The surface this binder covers, on a GNAT family N-acetyltransferase, is a groove with strands along its floor and helices and loops at its edges. The binder is a 73-residue miniprotein with three helices and a short C-terminal tail.

Target sequence: MSTTPHSTSSVPQHPALAPGDELVHTTPDDPRAKPVLDDLVREYDERYRDLFPGSAADEVYRYPVEHFSAPEGTFLLLLRDGEAISAGAFMRLDPSTIELKRIWTRSDHRGEGLARVIVAELEAEAARRGAERIVLSTGPRQPEAVRLYLRLGYTPQFDVDADPATVGIHCFEKAVTA

Starting binder: MLSLEELIEIFSEIMKAARERGEPPTLEERKAFRRLNQEIMKRLKNERVSESIYRKIMRLFFAYILDSGAGAS

Computed backbone of the complex, before any changes:
Amino acid sequence: MSTTPHSTSSVPQHPALAPGDELVHTTPDDPRAKPVLDDLVREYDERYRDLFPGSAADEVYRYPVEHFSAPEGTFLLLLRDGEAISAGAFMRLDPSTIELKRIWTRSDHRGEGLARVIVAELEAEAARRGAERIVLSTGPRQPEAVRLYLRLGYTPQFDVDADPATVGIHCFEKAVTA
Amino acid sequence: MLSLEELIEIFSEIMKAARERGEPPTLEERKAFRRLNQEIMKRLKNERVSESIYRKIMRLFFAYILDSGAGAS
């Protein structure tokens, strides 16, 4: 009963949620965020190692915690049994614009629609904070991110039919709806 | 018209300035990165470049993408 497709969390993005799952707005220095950030570093290092001789750690950990804390931003965790299984963040770029960052789903839970749950909550939080626009950038070796944002109604600022390697930086934007 | 090397240097200097502030790139800086990316990628399509220049460009872009990454899995 608690896991049926018709439970309270089962708008199409909810089938992967279980009873007791929690969405928690927190900060990057929350101990529960460390596995998220470590796994992001590992995955970026694996995808880009042939082009980037250092580690992604310097980039992933670069911003002060307060850029991902209320009121300027947030670090959102989806917790199951106290562990993060999906996450995402945003920071404020100016009074009307929020940038999404650090969207992540643990490898054993990919393909279940959890990133959609995360982005939907980040969009709702951005709206509550009065943002008018959400922006983001991703890379040519993250085709699953491109597919996600297209599905979620983000407008690509690049030719979606072009070879990703010829696009370089893949920028998206979306207007915030109340 | 700026040379490819001048476009690369401008990209690098804007990133360096943002990092020295300890702040994310401003909205205007993000617009500049988008225009520079488009122009640099157009030049790469139309000009022969050494492998070392190509890798320098890709390292700059991927440093920016990792900084701004909103990758979903």

A structure prediction model supplies every structure and binding outcome here, so nothing is measured. Each variant is compared with the reference, the best design so far. Mutated residues belong to the binder, and the partners they touch belong to the target.

Following N37Q and R55Q, predicted affinity falls sharply relative to the starting design. Asn37, in helix 2, hydrogen-bonds to the backbone of target Val167 and Ile169, while Arg55, in helix 3, reaches the backbone of Asp50. Such bonds depend on side-chain length, but the variant cannot be placed reliably, so the cause remains uncertain.

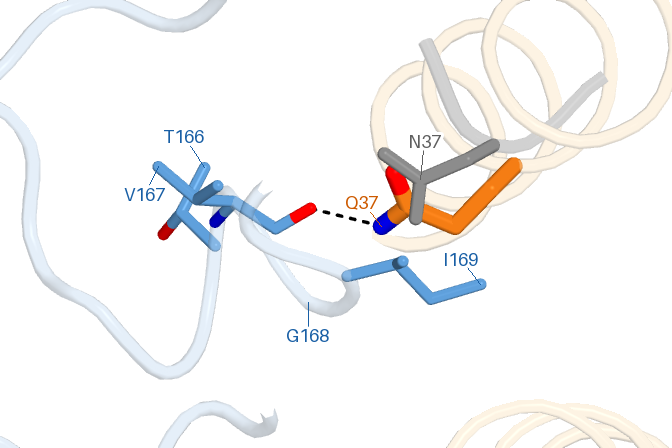
N37Q beside target Thr166, Val167, Gly168 and Ile169, with the old side chain gray, the new one orange and target residues blue. Only one of the repeated predictions is pictured each time, with dashes for its possible hydrogen bonds; the text counts only contacts that most of the models share.

The binder bearing M58F and G71F is predicted to stick about as well as the reference. Phe58 lies against Leu51, as methionine did. In the tail, Phe71 reaches Leu40, Glu43, Tyr44 and Arg47, where glycine made little contact. Extra contact does not guarantee a gain, and neither mutation is kept.

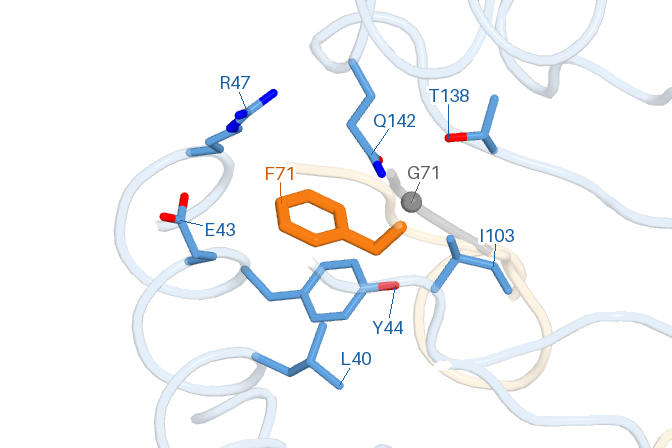
G71F with target Leu40, Glu43, Tyr44 and Arg47.

Once R34K and A72I are introduced, the modelled interaction strengthens. Lys34, in helix 2, keeps arginine's contact with Cys171 and adds a hydrogen bond to Gln157. Ala72 touched Ile103 and Ala145, whereas isoleucine settles against Leu40, Glu43, Tyr44 and Arg47, its backbone pairing with Ile103 and Thr105. Either mutation could be responsible, and both enter the reference.

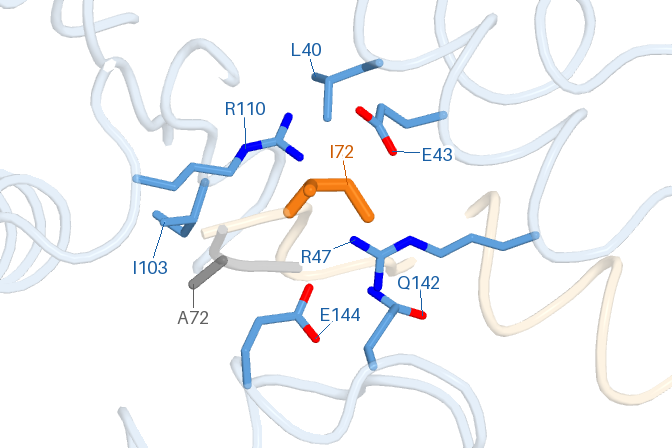
A72I with target Leu40, Glu43, Arg47 and Ile103.

The computed verdict on R19Q and I65V is reduced binding. In helix 1, neutral Gln19 escapes the like charge of Arg62 but forfeits the salt bridge to Glu59. In helix 3, Val65 still touches Thr138 and Gly139 but, a carbon smaller, no longer reaches Ile169. Both losses plausibly matter.

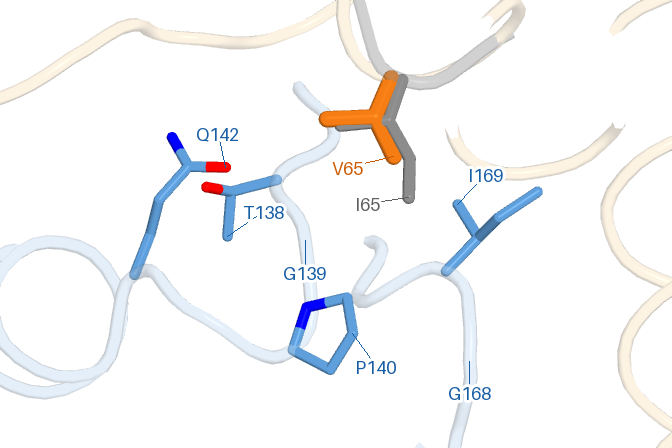
I65V with target Thr138, Gly139 and Ile169.

Variant L66I brings a large predicted gain in affinity and becomes the reference. Near the end of helix 3, isoleucine meets the same Tyr44, Phe52, Ala56 and Glu59 as leucine, and its backbone bonds to Arg102, as in the starting design. Branching closer to the backbone may suit this largely hydrophobic pocket, though the contacts hardly explain so large an effect.

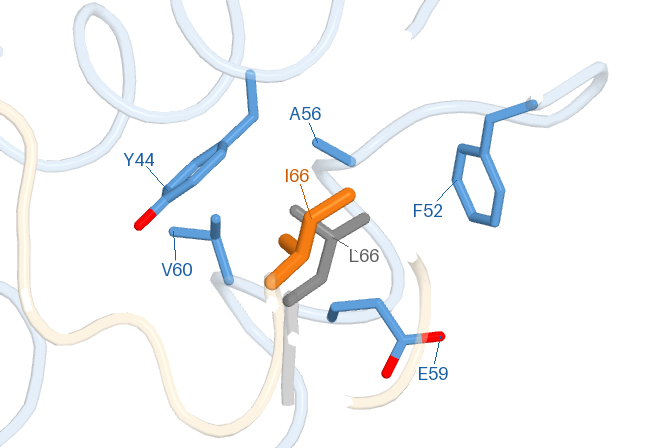
L66I with target Tyr44, Phe52, Ala56 and Glu59.

If I had to sum up the prediction for P24M and S73D, it would be much worse. Met24, in the loop before helix 2, gains Leu93 and Lys101 but gives up His67 and proline's rigidity. Asp73 hydrogen-bonds to Thr105, where serine was only loosely engaged, yet brings negative charge to a neighborhood that includes Leu148 and Glu144. Either could be costly.

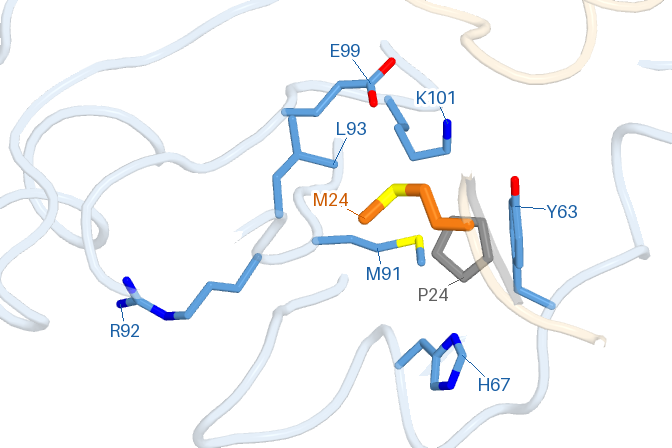
P24M with target Tyr63, His67, Met91, Leu93 and Lys101.

With R59Y and A70N, predicted affinity decreases. Tyr59, in helix 3, adds Phe52 to arginine's contact with Pro53. In the tail, Ala70 nestled against Leu136 and Tyr149; asparagine leaves Leu136 and hydrogen-bonds to Tyr149 and the Leu100 backbone. These bonds may not repay the cost of taking an amide out of water.

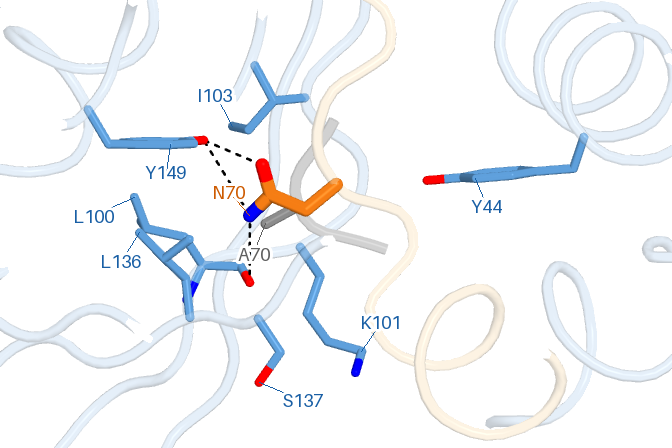
A70N with target Leu100, Ile103, Leu136 and Tyr149.

The binder bearing D67M and S73V is expected to stick better than the reference. Asp67, in helix 3, hydrogen-bonded to Tyr63 but sat near the like-charged Glu59; methionine rests against both without repulsion. Val73 packs among Ile103, Ala115, Ala145 and Leu148, a nonpolar patch likely to suit it better than serine. Both are carried forward, their shares unresolved.

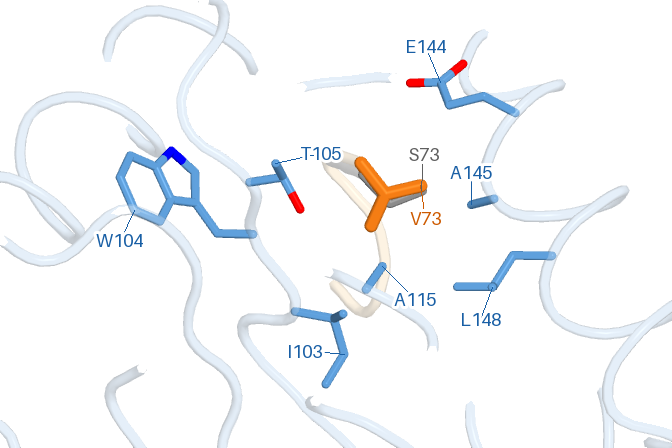
S73V with target Ile103, Ala115, Ala145 and Leu148.

Once R59W and I65W are introduced, the modelled interaction weakens greatly. Trp59 trades Pro53 for Phe52. Trp65 keeps Tyr48, Thr138 and Gly139 but loses Ile169, as valine did. That a smaller and a larger residue both miss this contact suggests a site shaped for isoleucine, although neither is tested alone.

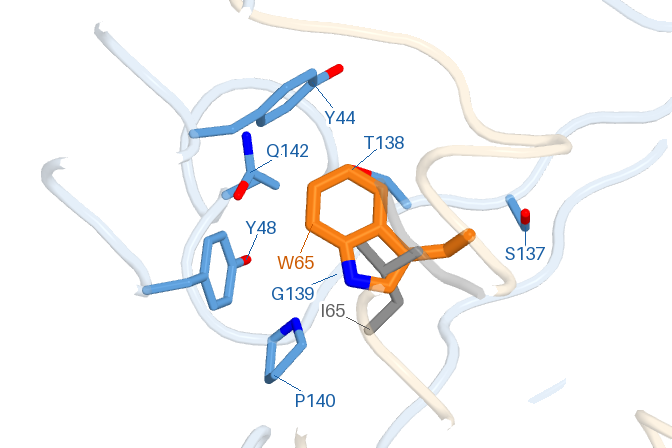
I65W with target Tyr48, Thr138 and Gly139.

The computed verdict on F61V and I72P is improved binding, and both join the reference. In helix 3, Val61 touches Gly168 where phenylalanine touched Ile169. Pro72 moves to Ile103, Ala145, Leu148 and Tyr149, and binder Val73 takes over much of isoleucine's former site beside Tyr44 and Arg47. Binder Ala70 also gains a backbone bond to Arg102. Proline may stiffen the tail in a favorable arrangement.

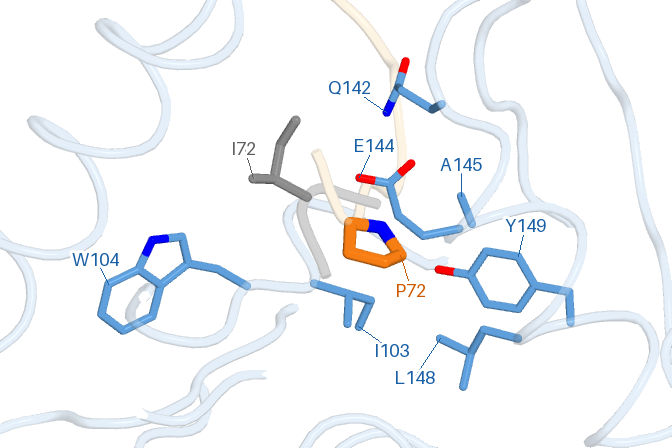
I72P with target Ile103, Ala145, Leu148 and Tyr149.

Variant P24I with A70Y gives a large predicted loss of affinity. Ile24, like methionine earlier, gains Leu93 and loses His67. Tyr70 abandons Leu100 and Leu136, along with alanine's backbone bonds to Arg102, Ile103 and Ser137. The ring probably cannot fit while the tail lies close to the strands.

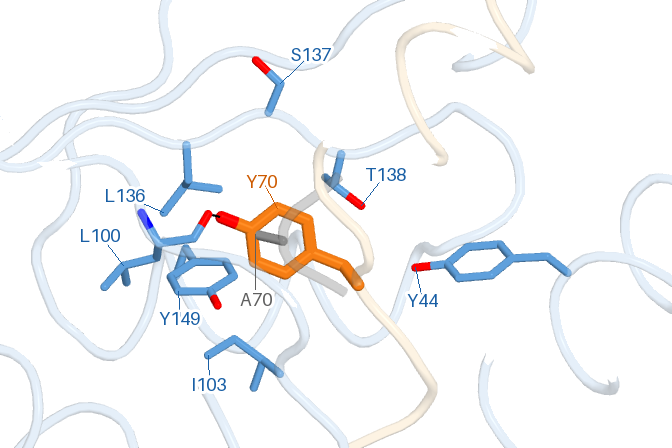
A70Y with target Leu100, Ile103, Leu136 and Ser137.

In a word, the prediction for V61F and F62I is neutral, so the reference stands. Restored Phe61 returns from Gly168 to Ile169. Next to it, Ile62 keeps Tyr48 and Phe52 but lacks the ring's reach to Leu51 and Arg141. Both positions may tolerate different hydrophobic residues, or the effects may cancel.

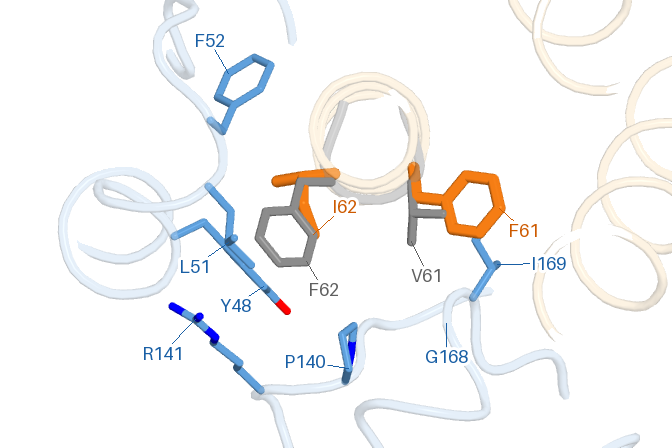
V61F and F62I with target Tyr48, Leu51, Phe52, Gly168 and Ile169.

Following E23V and A70R, predicted affinity drops steeply. Val23, in the loop after helix 1, touches His67 but cannot hydrogen-bond to it as glutamate did. Arg70 loses alanine's hydrophobic seat and backbone pairing, and lands near the positive Arg47. Both its bulk and its charge look unsuitable.

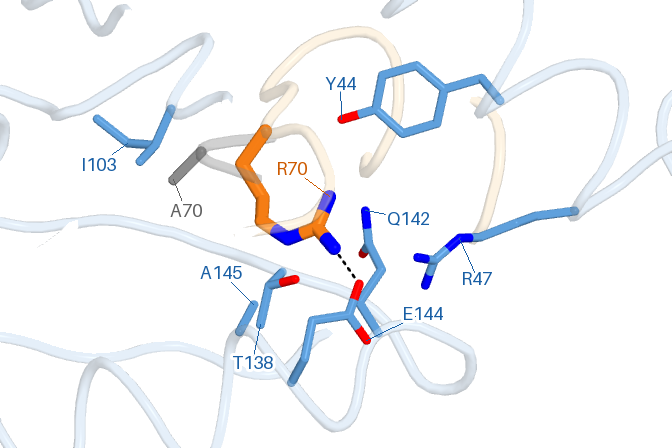
A70R with target Tyr44, Arg47 and Gln142.

The binder bearing I66Y and A70P is predicted to stick far worse than the reference. Tyr66 stays in the pocket but loses Tyr48 and the backbone bond to Arg102. Pro70 still touches Leu136 and Tyr149, yet alanine's pairing with the target backbone disappears, consistent with proline having no amide hydrogen to donate. Neighboring binder residues Met67 and Gly69 also let go of Arg102.

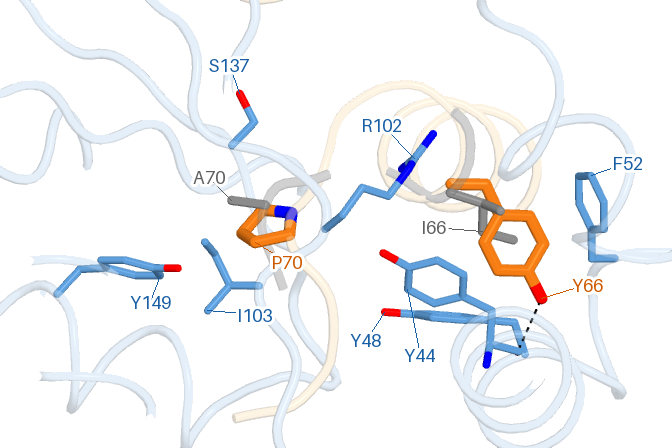
I66Y and A70P with target Tyr44, Tyr48, Phe52, Arg102 and Tyr149.

Once R55P is introduced, the modelled interaction weakens. Arg55 lay against Leu51, whereas proline makes no lasting contact. Proline may also distort helix 3, which would fit binder Arg59 shifting from Pro53 to Leu51 and binder Met67 leaving Tyr63.

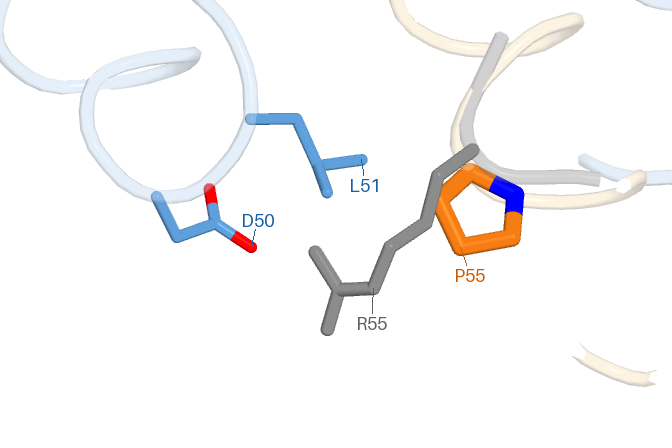
R55P with target Asp50 and Leu51.

The computed verdict on R30H and V73A is greatly reduced binding. Arg30, in helix 2, formed a salt bridge with Glu99 and reached the Leu136 backbone; the shorter, mostly neutral histidine offers a hydrogen bond to Glu99 and contact with Leu93. Ala73 leaves valine's site by Tyr44 and Arg47 for Ala145, and binder Met67 and Gly69 lose their bonds to Arg102. Either the lost charge or the rearranged tail could account for this.

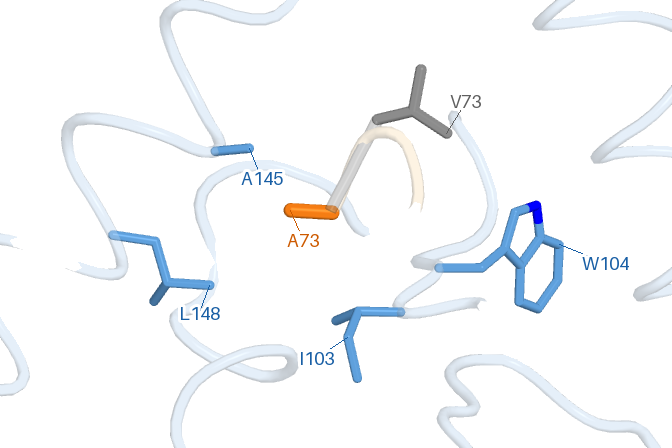
V73A with target Ile103, Trp104, Ala145 and Leu148, with the old binder laid onto the new pose.

The best design overall carries R34K, F61V, L66I, D67M, A72P and S73V. It is predicted to bind far better than the start, with a confidently modelled interface.

Final binder: MLSLEELIEIFSEIMKAARERGEPPTLEERKAFKRLNQEIMKRLKNERVSESIYRKIMRLVFAYIIMSGAGPV

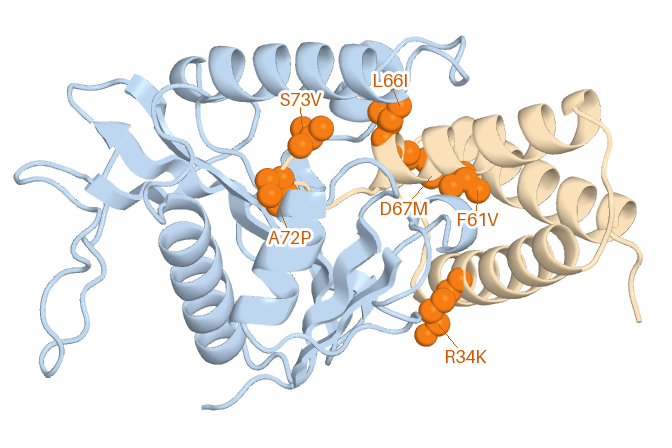
The final complex, with the target pale blue, the binder pale orange and side chains that differ from the start as orange spheres.

The predictions favor a binder that fills this groove with well-fitted hydrophobic residues on helix 3 and a tail lying close to the strands. The clearest preference is isoleucine at binder position 66, against target Tyr44 and Phe52. Most other preferences rest on paired mutations: isoleucine at 65 reaching Ile169, uncharged methionine at 67 beside Glu59, and alanine at 70, whose backbone pairs with the target. Proline at 72 and valine at 73 cover the patches around Leu148 and Tyr44, while 58, 61 and 62 seem more flexible about which hydrophobic residue they carry.

Elsewhere on the binder, the predictions favor keeping Arg19 and Arg30 opposite target Glu59 and Glu99, Glu23 and Pro24 at target His67, Lys34 and Asn37 along the target's Cys171 and Ile169, and Arg55 against target Leu51. They argue against anything larger than alanine at 70, large aromatic rings at 65 or 66, proline at 55, and acidic residues at 67 or 73.